# A nanobody against a bacterial YdhG-like protein

The target was a bacterial YdhG-like domain-containing protein, and the sequence shown may be a single domain of it.

Target sequence: MAENKTKPTGVSPTKFINELEDPQQRKDCKQLVKMMKSATGEKAVMWGPSIVGFGAYHYKYASGHEGDMMIVGFAPRKSQLSLYLSCDIQQSADLLAKLGKHKTGKGCLYIKKLEDVDQDVLTALIQRGIDEVEQKHPQT

Starting nanobody (VHH): DVQLVESGGGLVQPGGSLRLSCAASESISSLPRVAWYRQGPGEQRELVAVIRSNDSTKYADSVKGRFTISRDNAKNMVYLLMSNLRPEDTAVYYCNRPFRTPWGQGTQVTVSS

Predicted structure:
Amino acid sequence: MAENKTKPTGVSPTKFINELEDPQQRKDCKQLVKMMKSATGEKAVMWGPSIVGFGAYHYKYASGHEGDMMIVGFAPRKSQLSLYLSCDIQQSADLLAKLGKHKTGKGCLYIKKLEDVDQDVLTALIQRGIDEVEQKHPQT
Amino acid sequence: DVQLVESGGGLVQPGGSLRLSCAASESISSLPRVAWYRQGPGEQRELVAVIRSNDSTKYADSVKGRFTISRDNAKNMVYLLMSNLRPEDTAVYYCNRPFRTPWGQGTQVTVSS
Repeated sequence: MAENKTKPTGVSPTKFINELEDPQQRKDCKQLVKMMKSATGEKAVMWGPSIVGFGAYHYKYASGHEGDMMIVGFAPRKSQLSLYLSCDIQQSADLLAKLGKHKTGKGCLYIKKLEDVDQDVLTALIQRGIDEVEQKHPQT
Repeated sequence: DVQLVESGGGLVQPGGSLRLSCAASESISSLPRVAWYRQGPGEQRELVAVIRSNDSTKYADSVKGRFTISRDNAKNMVYLLMSNLRPEDTAVYYCNRPFRTPWGQGTQVTVSS
């Protein structure tokens, strides 16, 4: 799992998404905004130049490293969508087996398009990631 | 912001039952998640149970089979029914939306003979 140390920006996620050249990615990203906003209750915020994130939590590791991170999010990439679900992919084999076409790596889920996956299963993965963040990083 | 106020705590003997209430200042039907937490003496706050807008739930392993979270949208209430209580369940219990601050005052549950 990759920890994203990018911080929130004031850039509009709606503008970022509307400026994507690929119509399929624009449509999919708008749907991902709906899904993740519904799951978290948080509005979309840009984290760095290309990541659309939802919510924030504070982490503090035993090493003393601490910071803020989005709860869930996504980034459109040239040939795929990167989904930052904050869940342990290894503990999600049950849902991944039902998801549809995807790849995994370093705590990220990669899909080419939303049409390739079952969106109810994806919602369950998003919910599991939110649960895991809350369990591991209780806020004061 | 939505305010969530806890009540229903008290003293109960081991094996007993207690129902905690969480009253919301606004409609809970639009909240994606509401959760109960607890903090025992000298311990960090831990998640106990979550209920989501579609009524799915999740429980900490330590309370599975003994506690039930539920909600009543018409009354803007979330409940935690605690059964077969143990001394280890002694804590201040809080209701909150995940990832939100500040925390309420909580409601004390004491399980003692």

The site centred on the target's helix from Q127 to Q135, flanked by its S38 to E42 stretch, strand residues Y57 and I71, and the tail at Q139 and T140. Numbering runs sequentially along each chain and follows no antibody scheme.

All structures were modelled, and every verdict on binding is a prediction drawn from the modelled interface, not a measurement. Each variant was made from, and compared with, the best design so far, called the incumbent. All mutations were in the binder.

## CDR3 and CDR2 along the helix

F99N/R100Q changed neighbouring CDR3 residues. F99 had nestled against target Y57, I71, I130, V133 and E134, while R100 formed a salt bridge with target E42. Computed binding went down, and the variant could not be placed reliably. Losing either the hydrophobic ring or the positive charge could have been responsible.

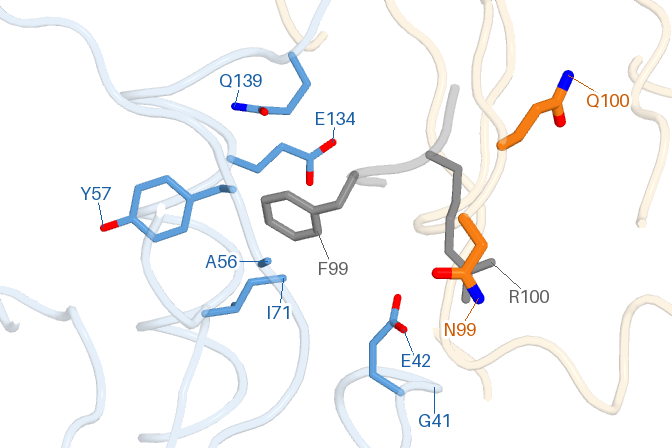
F99N/R100Q overlaid on the earlier design's pose near target E42, Y57, I71 and E134, with old side chains gray, new ones orange and target residues blue. Throughout, dashed lines are the polar contacts of just the one model drawn; the description keeps to bonds found in a majority of the models.

R52Y/K58R altered CDR2, where R52 had hydrogen-bonded to target Q127 and paired with target D131, and K58 had rested against D131. The variant scored above the start and became the incumbent. Y52 lay against Q127 and hydrogen-bonded to D131. R58 made a salt bridge to D131, although it also leaned on the like-charged target R128. Elsewhere, binder F99 gained a backbone hydrogen bond with target E134, and binder R33 lost its bond to Q127. Moving the salt bridge to position 58 may have helped, but neither mutation was tested alone.

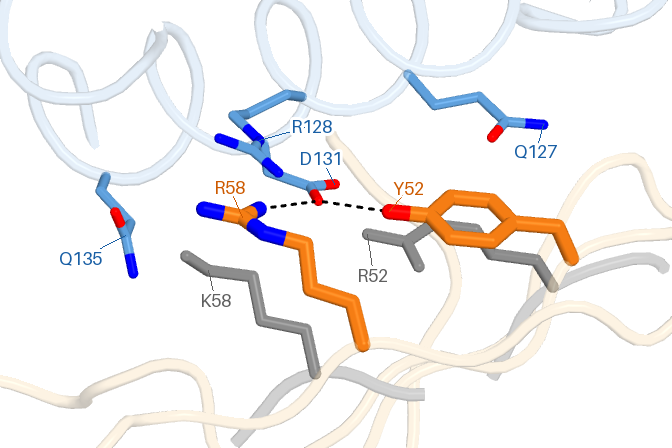
R52Y/K58R beside target Q127, R128 and D131.

Y52R/R100K replaced the tyrosine that met target Q127 and D131, along with the arginine paired with target E42. It ranked lower. R52 recovered its original contacts and K100 kept the salt bridge, but binder P32 and L47 lost touch with target A39 and D131, respectively. With binder R33 and R58 already at D131, another arginine may have crowded that acid.

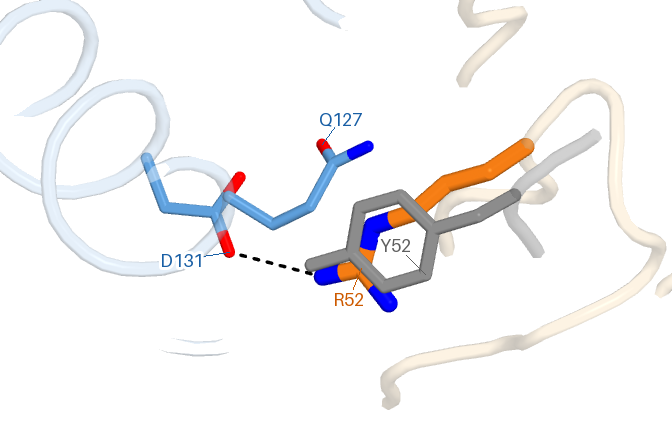
Y52R beside target Q127 and D131.

R100K/T101R changed the CDR3 partner of target E42 and a threonine lying against target Q139 and T140. The pair was predicted to be neutral, and the incumbent stayed. K100 preserved the salt bridge, while R101 hydrogen-bonded to the T140 backbone and left Q139. Lysine thus seemed an adequate partner for E42.

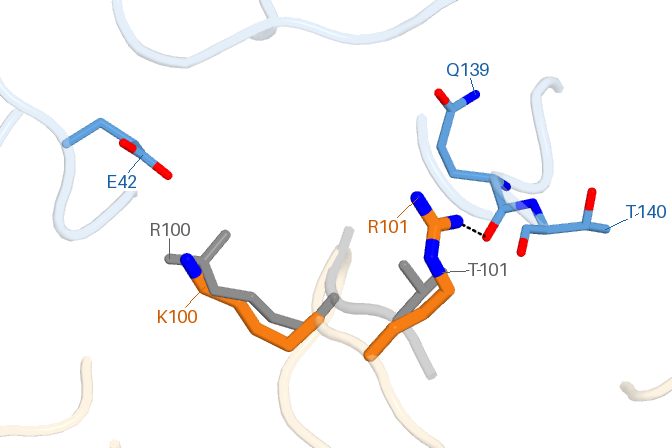
R100K/T101R with target E42, Q139 and T140.

N54D/R100K combined that lysine with a change to a CDR2 asparagine that only grazed target Q127. Predicted affinity was lower, and no dependable pose emerged. Since K100 had been tolerated beside R101, suspicion fell on D54, which may have brought negative charge too near an acidic helix face.

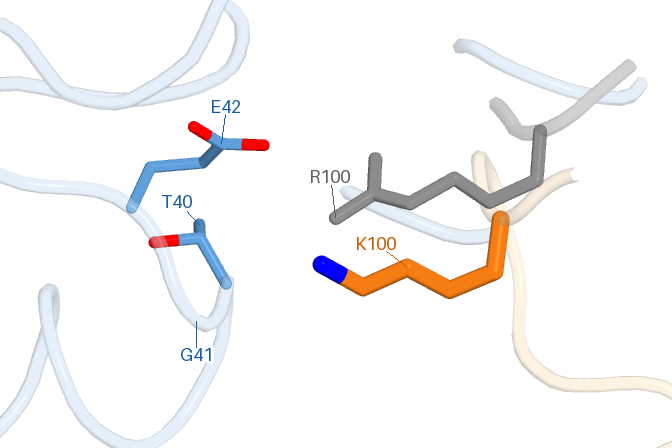
R100K near target T40, G41 and E42.

Y52R/T101R replaced the tyrosine at target Q127 and D131 and the threonine at the target's tail. It scored below the incumbent. R52 paired with D131 and R101 touched T140, while framework Y37 and L47 lost packing against the helix. R100K and T101R had been neutral together, yet each fared worse with Y52R, suggesting that R52 was costly in this background.

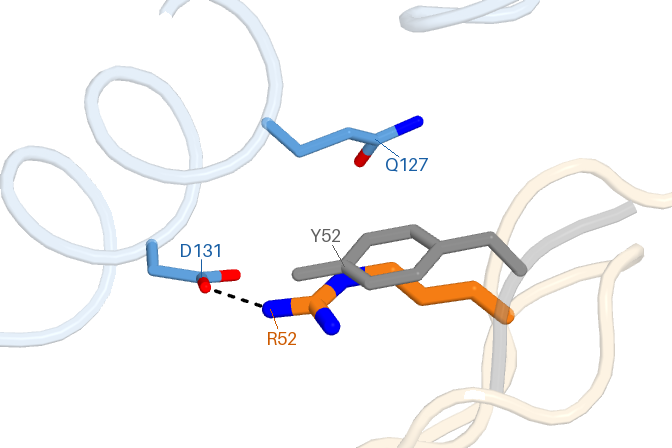
Y52R with target Q127 and D131.

V34M/Y52R joined the same tyrosine replacement to a CDR1 change at a valine with no lasting target contact. Computed binding fell, and the model gave no trustworthy placement. R52 may again have contributed, or the longer methionine may have disturbed the nanobody's own packing.

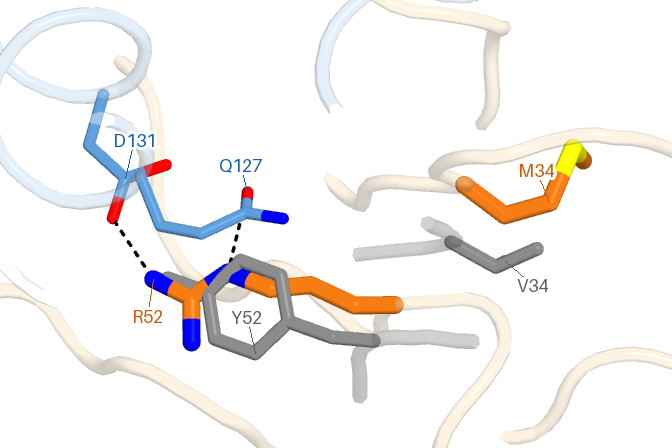
V34M/Y52R with target Q127 and D131.

## The A39 to G41 stretch and the helix face

P32T/R58S removed a CDR1 proline lying against target A39, T40 and G41, and the arginine paired with target D131. It was predicted to be strongly deleterious, with no settled pose. Serine could not replace the salt bridge, and threonine may have loosened CDR1, but the effects could not be separated.

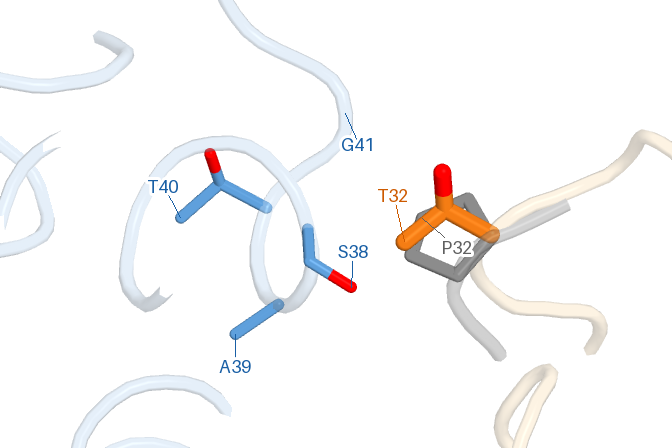
P32T beside target S38, A39, T40 and G41.

V50I/R58W enlarged a CDR2 valine that just brushed target D131 and replaced the arginine paired with that acid. The variant ranked far lower and could not be positioned with confidence. Its large loss, shared with the S58 variant, suggested that position 58 needed charge more than bulk, although I50 may also have interfered.

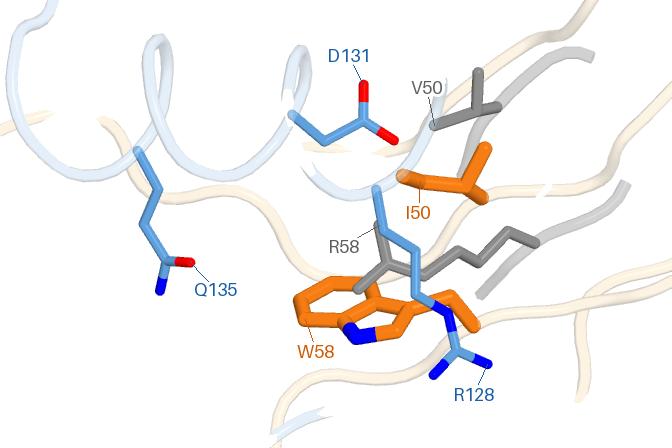
V50I/R58W near target R128, D131 and Q135.

Y52R/T101G replaced the tyrosine at target Q127 and D131 and stripped the side chain that touched target Q139 and T140. Predicted affinity dropped sharply, and the binding mode was uncertain. The loss exceeded that of Y52R/T101R, so glycine probably added a cost, through lost tail contact or a more flexible CDR3.

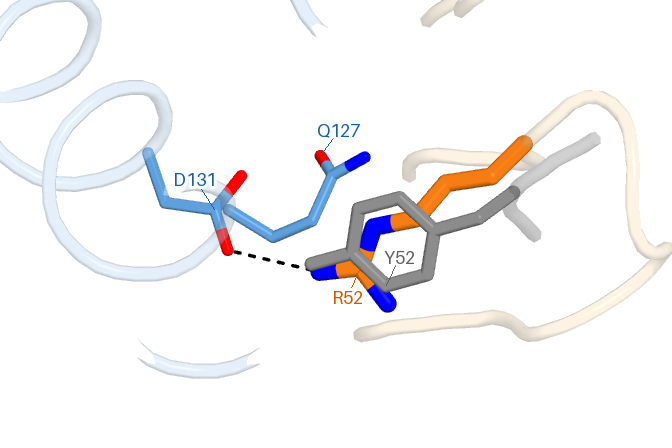
Y52R facing target Q127 and D131.

Y52K/F99W changed the same tyrosine and the phenylalanine seated against target Y57, I71, V133 and E134. It scored far below the incumbent, without a reliable pose. Tryptophan may have been too large for that hydrophobic patch, and lysine may have crowded positive charge around target D131.

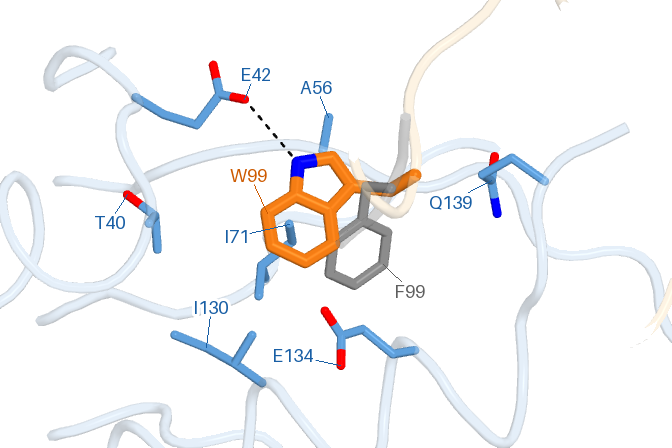
F99W among target residues including I71, I130 and E134.

P32F/T101N altered both edges of the interface, the proline at target A39 to G41 and the threonine at the target's tail. Computed binding went down steeply, and the model did not settle on a complex. A phenyl ring may have been too bulky so near the target's backbone, though asparagine's share was unknown.

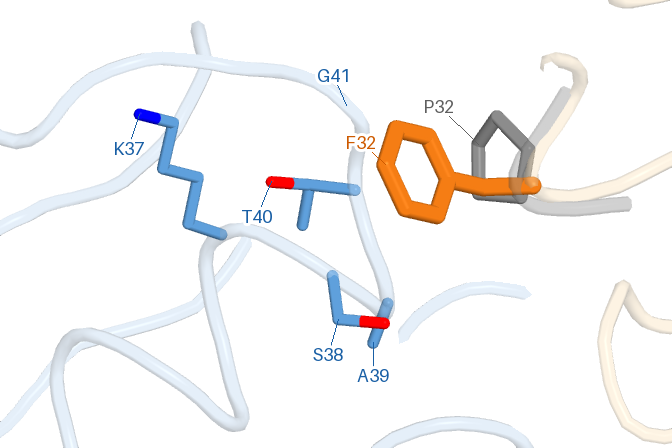
P32F overlaid on the earlier design's pose beside target S38, A39, T40 and G41.

## The CDR loops across the site

Y52E/R100H replaced the tyrosine hydrogen-bonded to target D131 and the arginine paired with target E42. The pair was predicted to be deleterious. E52 still touched target Q127 but no longer bonded to D131, and H100 made no persistent contact. Glutamate probably faced repulsion from D131, while histidine, shorter and mostly uncharged, was a poor substitute for arginine.

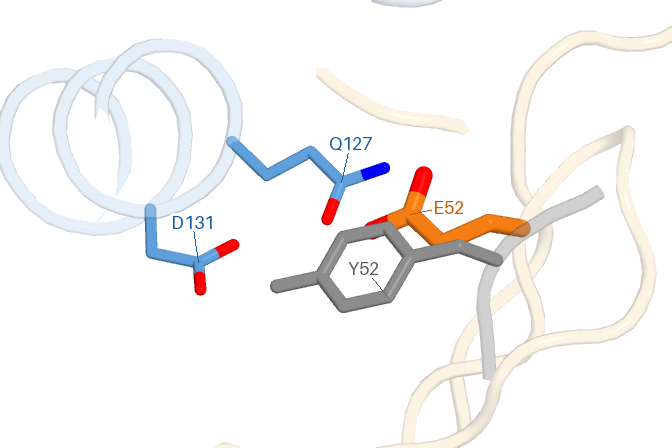
Y52E beside target Q127 and D131.

P32A/T101I revisited the proline at target A39 to G41 and the threonine at target Q139 and T140. It ranked about level with the incumbent, which was retained. A32 touched only target T40, I101 touched only T140, and binder N54 gained a hydrogen bond to target Q127. Both edges apparently tolerated modest nonpolar side chains.

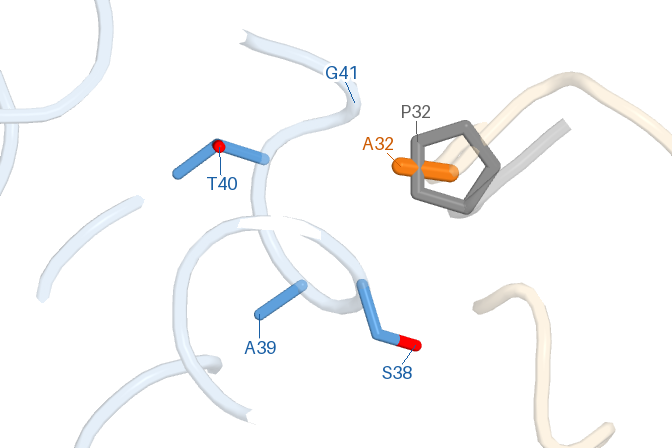
P32A with target S38, A39, T40 and G41.

S53Q/R97L changed a CDR2 serine and a CDR3 arginine that made only glancing contact with target S38 and E134, respectively. Predicted affinity was much lower, and no convincing pose was found. Such faint contacts did not explain the loss; these residues may have supported the loops' shape.

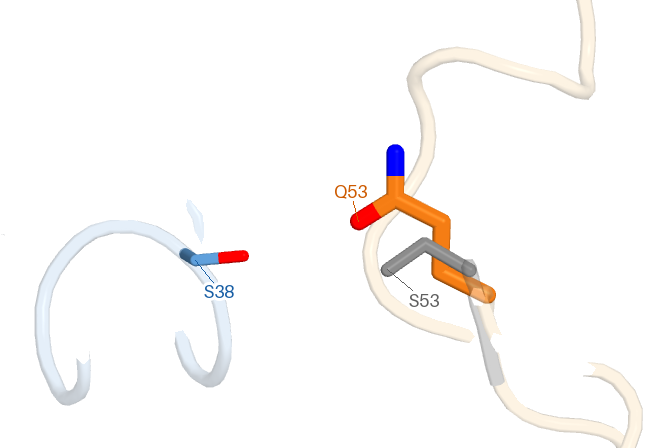
S53Q near target S38.

R33Q/Y52R replaced a CDR1 arginine that formed a salt bridge with target D131, and the tyrosine that met target Q127 and D131. Computed binding rose greatly, and this variant became the incumbent. Q33 hydrogen-bonded to the backbone of target A39, while R52 lay against Q127 and paired with D131. Every earlier Y52R variant had kept R33 and ranked lower, so glutamine plausibly relieved the crowding of positive charge while finding a partner of its own. R33Q was not tested with Y52, leaving open whether R52 contributed to the gain.

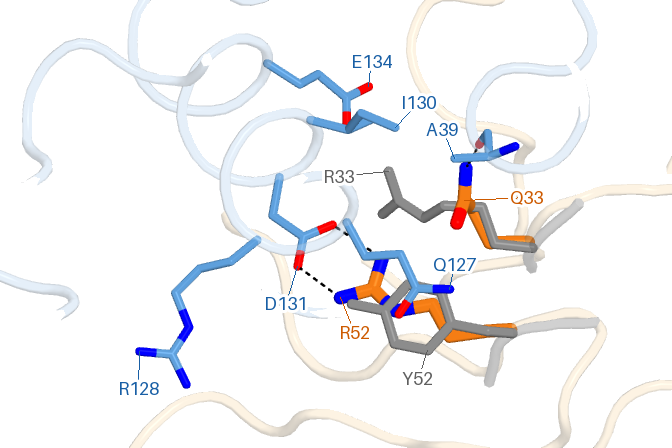
R33Q/Y52R with target A39, Q127, R128 and D131.

R58T/F99M changed the new incumbent's R58, paired with target D131, and F99, seated against target Y57, I71, I130, V133 and E134. It ranked far lower, and its placement was unresolved. Threonine could not form the salt bridge, and flexible methionine may have filled the patch less well than a ring; either could account for the loss.

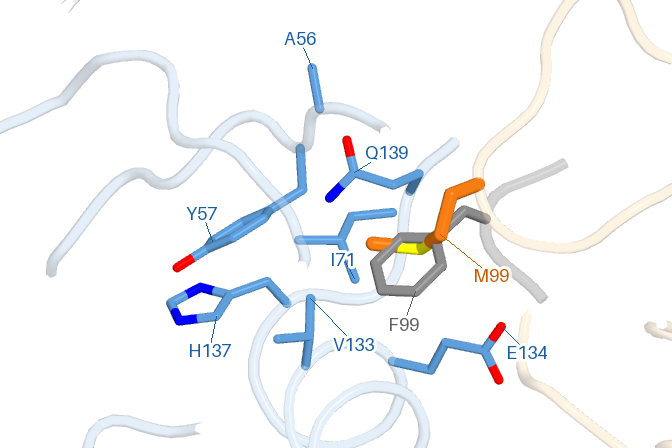
F99M near target Y57, I71, V133 and E134.

## The interface as a whole

The best design overall was the R33Q/Y52R variant. Because position 52 had returned to arginine, it differed from the start only by R33Q/K58R. Its predicted affinity was far higher than the start's, and its modelled interface was moderately confident.

Final sequence: DVQLVESGGGLVQPGGSLRLSCAASESISSLPQVAWYRQGPGEQRELVAVIRSNDSTRYADSVKGRFTISRDNAKNMVYLLMSNLRPEDTAVYYCNRPFRTPWGQGTQVTVSS

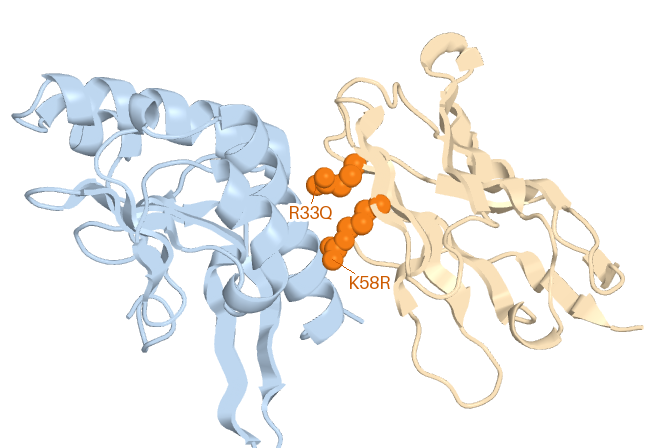
The final complex, with the target pale blue, the binder pale orange and side chains that differ from the start as orange spheres.

The predictions favored binder R52 and R58 paired with target D131, together with a neutral Q33 bonded to the target's A39 backbone. They also favored F99 in the patch formed by target Y57, I71, I130, V133 and E134, and arginine or lysine at binder position 100 opposite target E42. Framework Y37 and L47 supported the helix contact in the model but were never varied. At the edges, proline or alanine suited binder position 32, and threonine, isoleucine or arginine suited position 101.

The predictions disfavored positive charge at binder positions 33, 52 and 58 all at once, acidic residues at 52 or 54, uncharged residues at 58 or 100, and any tested replacement of F99. A bulky ring at 32, glycine at 101 and S53Q/R97L also looked unfavorable. Because mutations always came in pairs, each single-position preference remained an inference.